User: What surface does this 70-residue minibinder cover on its target, the 1-acyl-sn-glycerol-3-phosphate acyltransferase from Algiphilus sp.?

Target: MELPAMDHDSLGEAVPRRGNRFTRGLGRLILALLGWRMVGAIPDRAKMVVIGAPHTSNLDALVALGTALSLQVRIKVMVKASVFRGPFDRLFRWLGGLPIERAAAGGMVDQCIHAFGAHNQLLLGIAPEGTRSAPAQWKRGYYHVASGAGVPILPVVLDYERRRVCFMPLIEPSGDYEKDWPAIIGSFDTAFPRHPERLSAPLCEHLGWPYRGRGAPP

Starting binder: QSPYDRYAEAKEKAKEAGDEEADDYENPYSDDDDDGDPDNPAYQFPQLTMALAGFAAGNPSALIDFLAND

Folding the sequences together gives this model.
């Protein structure tokens, strides 16, 4: 299915926003220099867990930043709370850092769920793979955040073959991970990693690629 | 029953059972304390932010290293 081109004007009022025309212009410049485009749609929802995959490269982060700035979308990511005790606290917060106490009772998932309850608008970005070093499985924390907070999951696909960021249809968590998994992994048909050797096993299986992670045959 | 109550109940049951998946109810990323792990997604955001700040101040080396260190 061919997805429509996106820009900042295609987003609804419920979607949290950040920045101005100048930061938007910077985001567009970043994507233009990298040769990337944005396709799909972000539904007009105030609260979502945004899952981005595949994640194999530091360049993925720059593409994600360029995308968020281009759309003027206020997306937050989990960051160790100690980072916010330094002199750059305001910069980290403006760019979307959400302080998380890693050793706090209840864990990081519980803190994220409470953040959804504490804000009228929140888009929380999570790399579902949990690491970019060819994990044998995806961690389920992103699912527990979405399910526990009662918010949908927005799949965002990185396609290095066509240089597109693809925003896919929402997934409403049923509360049953195994039941929802086919829709979740099925959102990533167009995924193409920068570094195929770091691709997670679930994506390798889904896309028909050889898995090159820990325990793979030589 | 609210979505949070279902999550909290499932989390407690997983902890009581000693389920290997119990960690997933607490940690969406690697559960080790290796703050320097370049493969952990939480590590990338501060690193990119500081690299961009350096670039804006006229020193591109951290950004070049960040993008090259794959």

Expert: It covers a hydrophobic patch around the target's Val79, Phe92 and Leu95, a loop including Ala127 to Arg132, and a helical face bearing Ile113 and His144. Several target lysines and arginines add positive charge. All structures and binding outcomes here are computed predictions, not measurements. Each candidate is compared with the template, the best design so far.

User: I'm curious whether N40H/A42V leaves the target bound more firmly than the starting design does.

Expert: No, less firmly, by prediction. The binder's loop residue Asn40 only grazes target Arg102, and histidine instead grazes target Gly130. In binder helix 3, Val42 keeps alanine's marginal contact with target Met78 and brushes Arg102. Neither gains a real foothold, and their effects can't be separated here.

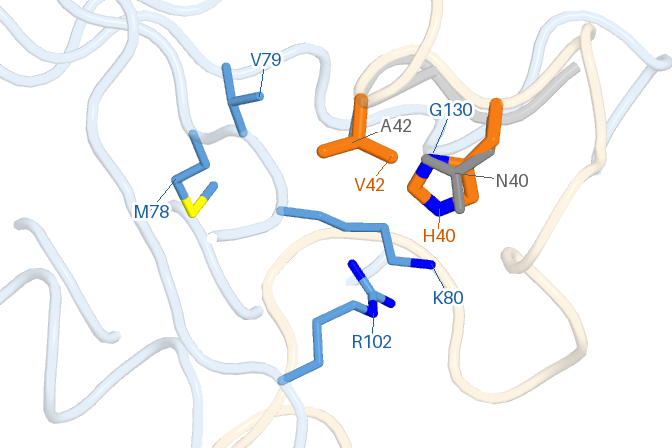
N40H/A42V near target Met78, Arg102 and Gly130, with old side chains gray, new ones orange and target residues blue. Each close-up shows one of several predicted models, with close polar atoms joined by dashes; some don't hold up in repeat predictions, and the text doesn't count them.

User: What would you expect from A42M?

Expert: Expect stronger binding. Where alanine hardly reaches the target, methionine lies against its Met78, Val79, Lys80, Ile100 and Met108. The long, flexible side chain probably fills a largely hydrophobic space that alanine leaves empty. This candidate becomes the template.

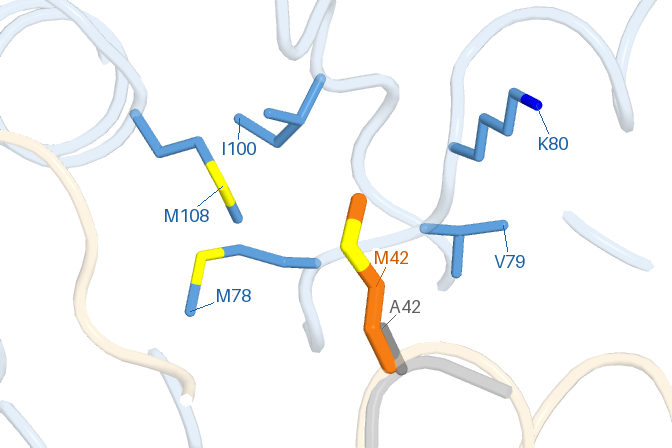
A42M among target Met78, Val79, Lys80, Ile100 and Met108.

User: Compare Y25L/P41F with the template: which binds more tightly?

Expert: The template, by a large predicted margin. Leu25 in binder helix 2 keeps tyrosine's contact with target His144. Phe41 in helix 3 retains proline's target partners and adds Glu129, Arg132 and a backbone hydrogen bond to Gly130, but binder Asn27 and Ser30 lose backbone bonds. The bulky ring may displace the neighboring binder loop, though either mutation could be responsible.

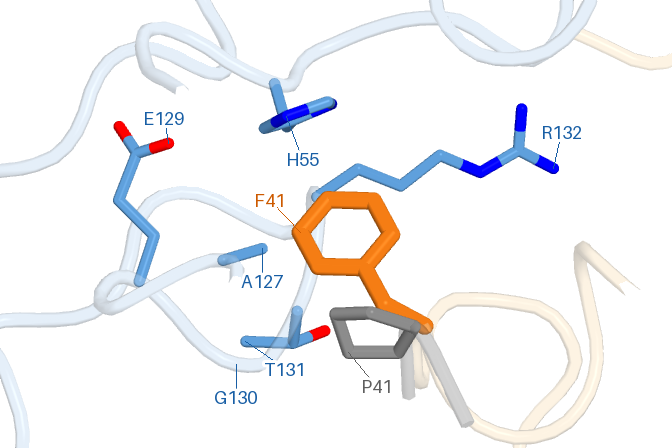
P41F beside target His55, Ala127 and Glu129 through Arg132.

User: What's the likely effect of N40H alone?

Expert: A predicted loss in binding. Binder Asn40 has no stable target contact, and histidine merely brushes target Gly130, while binder Ser30 and Asp39 lose hydrogen bonds to target Gly130 and Thr131. The ring may disturb the fit along that target loop.

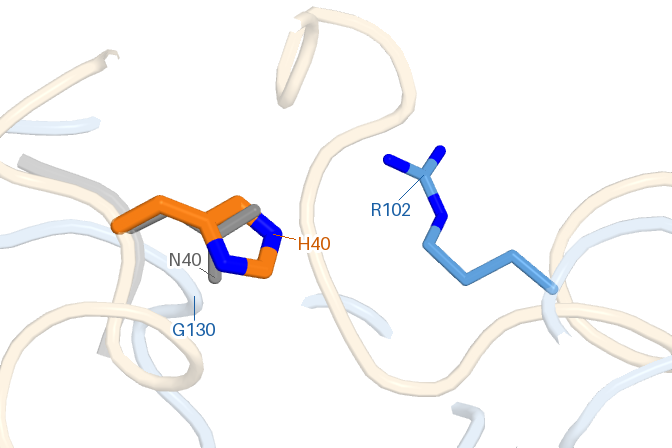
N40H near target Arg102 and Gly130.

User: Does P38G/M50R bind more tightly than the template?

Expert: No, about as tightly in the model. Glycine in the binder loop loses Pro38's backbone hydrogen bond to target Arg132. In helix 3, Arg50 rests against target Phe88 and Phe92 as methionine does, perhaps using its hydrocarbon stem. Neither mutation is kept.

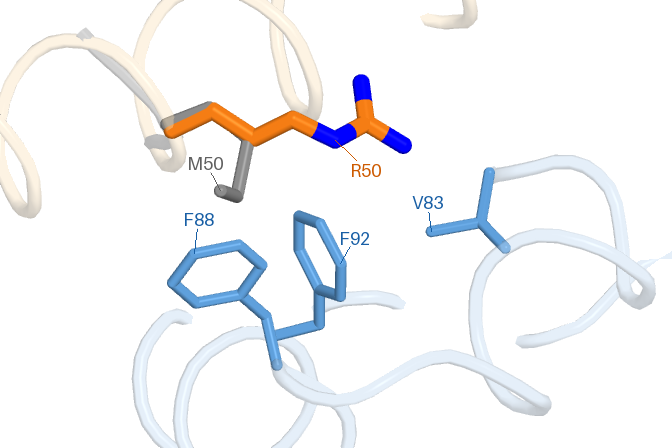
M50R beside target Val83, Phe88 and Phe92.

User: I'd like to know whether E26L/P28V holds the target more firmly.

Expert: Yes, more firmly, according to the prediction. Leu26 in binder helix 2 preserves glutamate's backbone hydrogen bonds with target Met108 and Val109. In the loop, Val28 keeps proline's contacts with target Met78, Met108 and Gly141 and adds Ile126. Fuller packing or removing a charge beside nonpolar residues could explain the gain, but neither mutation is isolated. Both join A42M in the template.

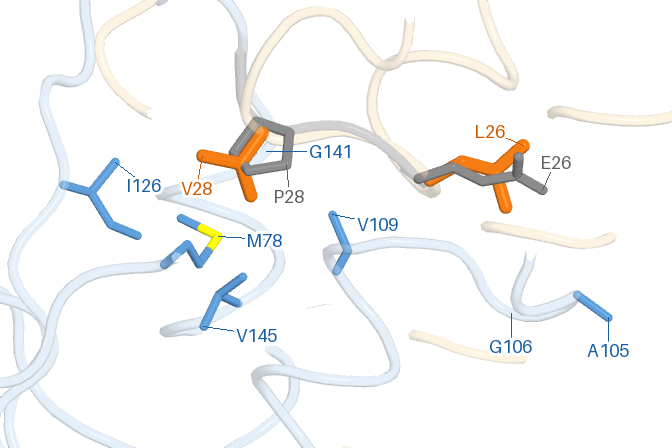
E26L/P28V near target Met78, Val109, Ile126 and Gly141.

User: What would you expect if P46V were applied?

Expert: Expect weaker binding. Pro46 in binder helix 3 touches target Val79, Val83 and Phe92, whereas valine reaches only Phe92. Proline's compact ring seems to fit this patch better. Contacts also shift in binder helix 1, so the effect may not be purely local.

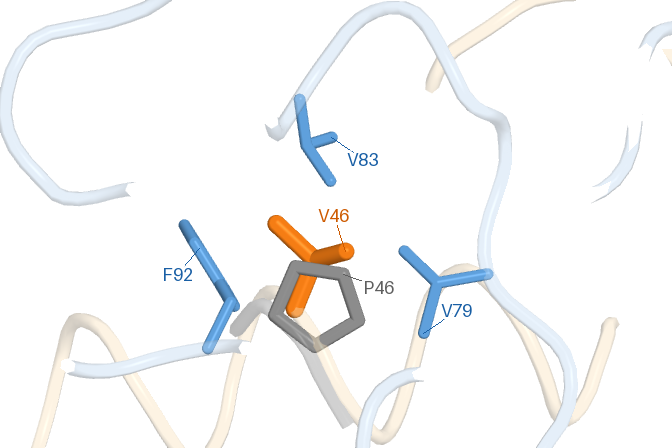
P46V beside target Val79, Val83 and Phe92.

User: Which binds more tightly, D35E/L48F or the template?

Expert: Neither; their predicted binding looks equivalent. Glu35 in the binder loop loses aspartate's salt bridge to target Lys80. Phe48 in helix 3 covers target Ala61, Leu62 and Leu65 just as leucine does, suggesting room for either hydrophobic side chain. The template stays.

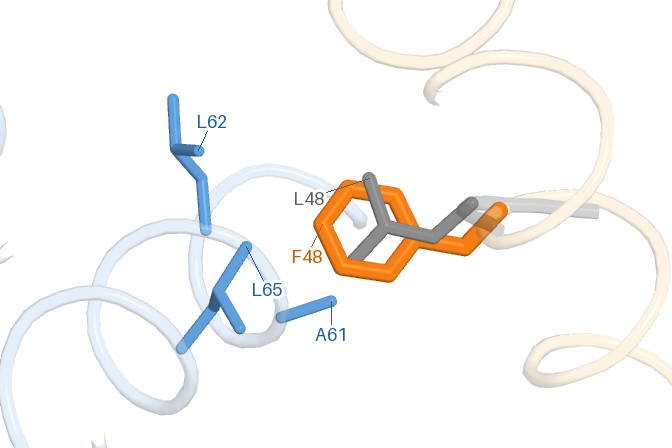
L48F against target Ala61, Leu62 and Leu65.

User: What is Q44I likely to do?

Expert: No real change in binding is predicted. Gln44 in binder helix 3 hydrogen-bonds to target His55 and Asn58, while isoleucine leans on target Asn58 and Ala61. Packing apparently makes up for the lost polar bonds. The template keeps glutamine.

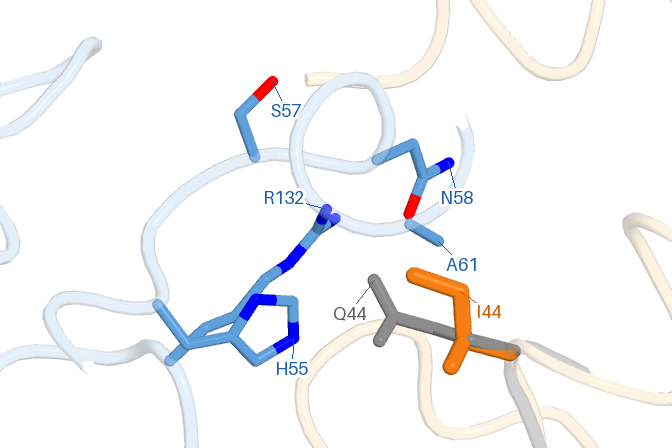
Q44I near target His55, Asn58 and Ala61.

User: Does M42E bind more tightly than the template?

Expert: No, it is predicted to bind less tightly. In this template, Met42 nestles against target Val79, Lys80, Ile100 and Arg102. Glutamate trades that packing for a salt bridge to Arg102, which loses its hydrogen bonds with binder Asp32 and Tyr43. Nonpolar bulk seems worth more here than another charge pair.

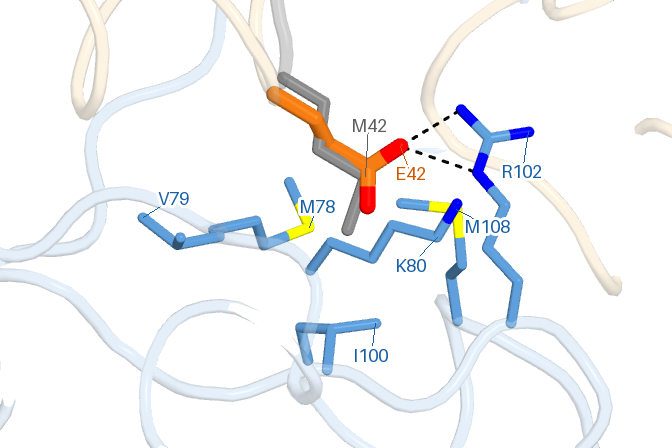
M42E among target Val79, Lys80, Ile100 and Arg102.

User: I wonder whether F45G leaves the target bound more firmly.

Expert: No, less firmly in the model. Phe45 in binder helix 3 sits among target Val77, Val79, Phe92, Leu95, Gly96 and Gly97. Glycine makes no lasting contact, probably leaving that hydrophobic pocket empty, and it may also loosen the helix.

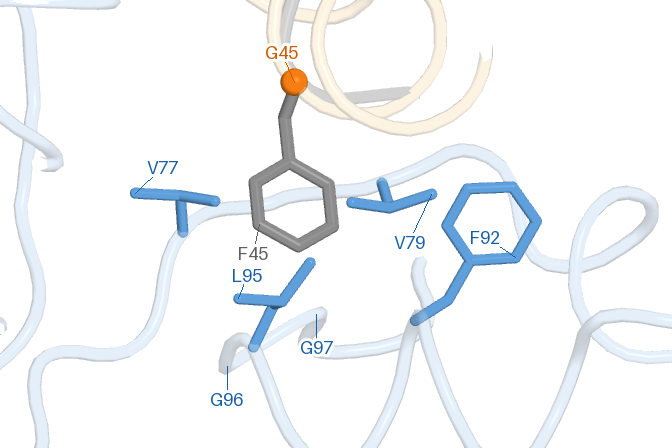
F45G among target Val77, Val79, Phe92 and Leu95.

User: What should I expect from D23V/F66V?

Expert: Expect much weaker binding. Asp23 in binder helix 2 forms a salt bridge with target Lys139, and Phe66 in helix 4 meets target Asn58 through packing and a backbone hydrogen bond. Valine offers neither the charge nor the broad ring. However, this candidate cannot be placed reliably on the target, so its contacts and the cause remain uncertain.

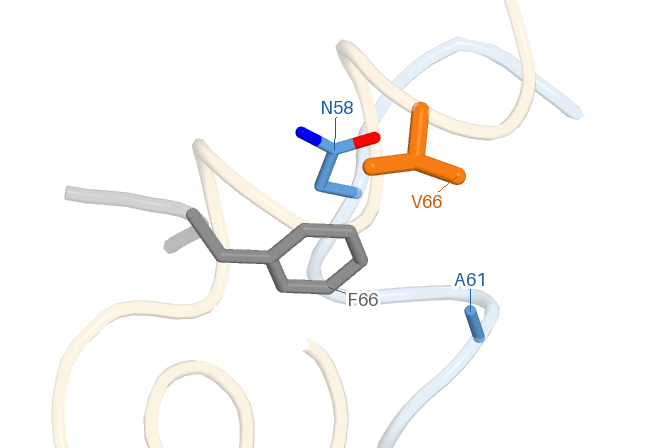
F66V laid onto the template's pose, near target Asn58 and Ala61.

User: Between K11N/D70Q and the template, which binds more tightly?

Expert: The template is predicted to, by far. Lys11 in binder helix 1 only skims target Gly106 and Asp110. The binder's terminal Asp70, however, forms salt bridges with target Arg132 and Arg194 and hydrogen bonds with Ser57, Asn58 and His195. Losing that side-chain charge is a plausible cause, but both mutations come together and the candidate's position on the target is unresolved.

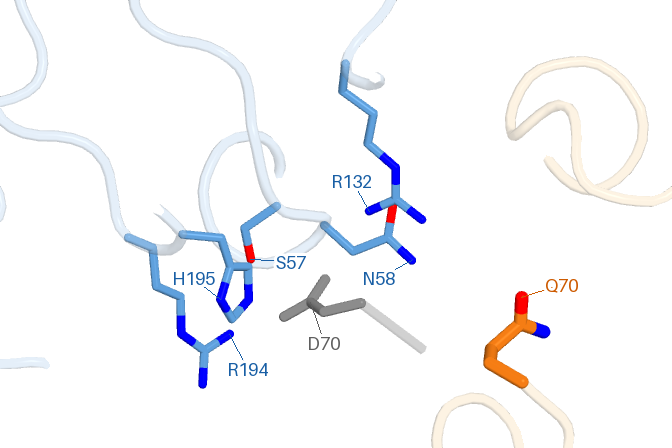
D70Q laid onto the template's pose, near target Ser57, Arg132, Arg194 and His195.

User: What's the likely effect of Y25N/T49F?

Expert: A loss in computed binding. Binder Asn25 gives up tyrosine's packing against target His144, instead touching Gln137 and bonding to the backbone of Arg140. In binder helix 3, Phe49 keeps threonine's contacts with target Phe92 and Leu95 but loses Leu91. Either the missing ring at 25 or the added bulk at 49 could be the cost.

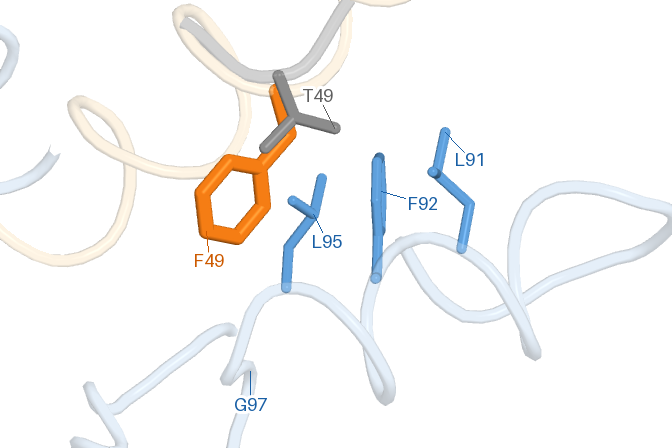
T49F beside target Leu91, Phe92 and Leu95.

User: Does Y29H/P38H bind the target more tightly?

Expert: No, far less tightly, by prediction. The binder's loop residue Tyr29 touches target Met78, Ile126, Ala127 and Gly130 and hydrogen-bonds to Ala127's backbone. Histidine, shorter and more polar, retains only Met78 and Gly130. Binder His38 also loses proline's backbone bond to target Arg132. Together they probably loosen the hold on this target loop.

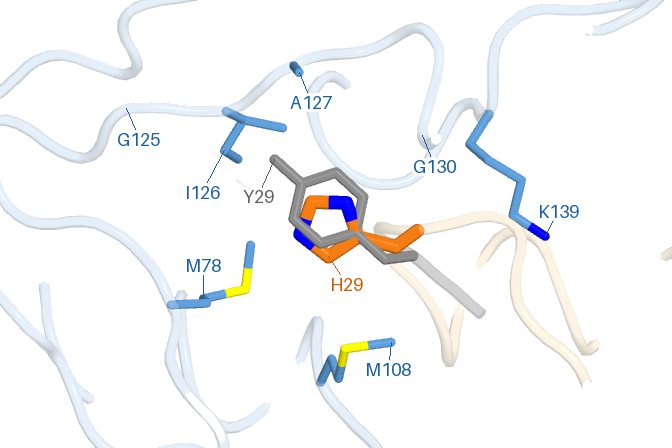
Y29H among target Met78, Ile126, Ala127 and Gly130.

User: I'm curious whether Y4F gives a firmer hold than the template.

Expert: No, the predicted hold is weaker. Tyr4 in binder helix 1 hydrogen-bonds to target Asp110, rests on Ile113 and His114, and shares a backbone bond with Gly148. Phenylalanine keeps only Ile113, and binder Tyr7 loses contacts too. The hydroxyl may help position the whole helix.

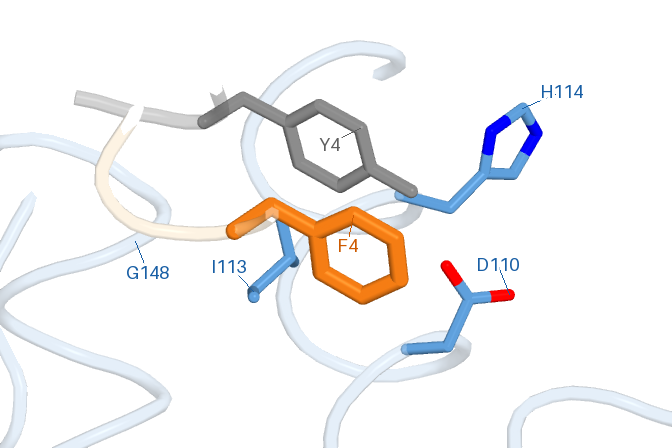
Y4F near target Asp110, Ile113, His114 and Gly148.

User: What would you expect with P46W?

Expert: Expect weaker binding. Tryptophan keeps proline's contacts with target Val83 and Phe92 but misses Val79, and contacts in binder helix 1 shift again. Since both valine and tryptophan fall short, proline's shape or backbone constraint probably matters more than hydrophobic size.

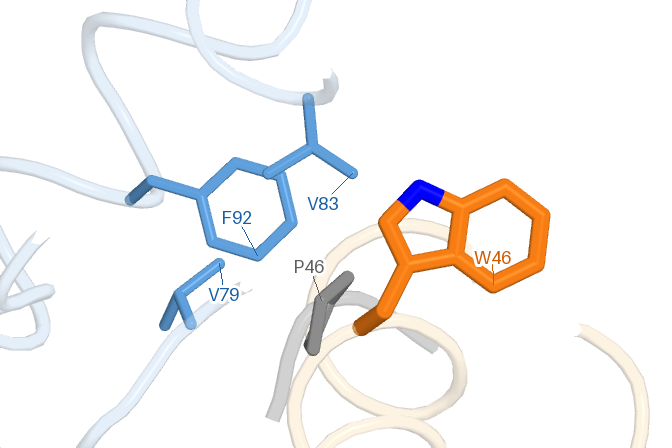
P46W beside target Val79, Val83 and Phe92.

User: Where does that leave the design?

Expert: The best design is E26L/P28V/A42M, predicted to bind far better than the start, with a confidently modelled interface.

Final binder: QSPYDRYAEAKEKAKEAGDEEADDYLNVYSDDDDDGDPDNPMYQFPQLTMALAGFAAGNPSALIDFLAND

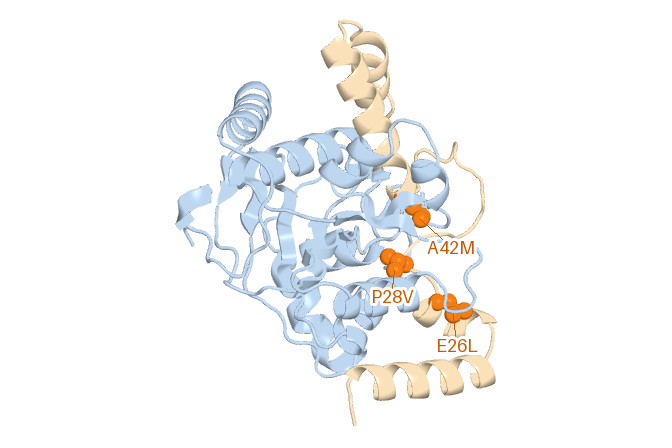
The whole final complex, with the target pale blue, the binder pale orange and the E26L/P28V/A42M side chains as orange spheres.

User: What does this target want from a binder?

Expert: The predictions favor well-fitted nonpolar side chains on binder helix 3: a long, flexible Met42, an aromatic Phe45 and a compact Pro46, all around target Val79. They also favor binder Leu26 and Val28 as a pair near target Met108, and a tyrosine at binder position 4 to bond with target Asp110.

Paired mutations suggest, less certainly, keeping binder Tyr29 and Pro41 against the target's Ala127 loop, binder Tyr25, Thr49 and Phe66 for packing, and the acidic Asp23 and Asp70 opposite the target's basic residues. Binder positions 44, 48 and 50 appear more tolerant, accepting isoleucine, phenylalanine and arginine respectively, though the last two appear only in paired mutations.

In the binder, the predictions argue against histidine at 40, glutamate at 42, stripping the ring from 45, replacing Pro46 with valine or tryptophan, and removing Tyr4's hydroxyl. A new contact seems useful only if it outweighs those it displaces.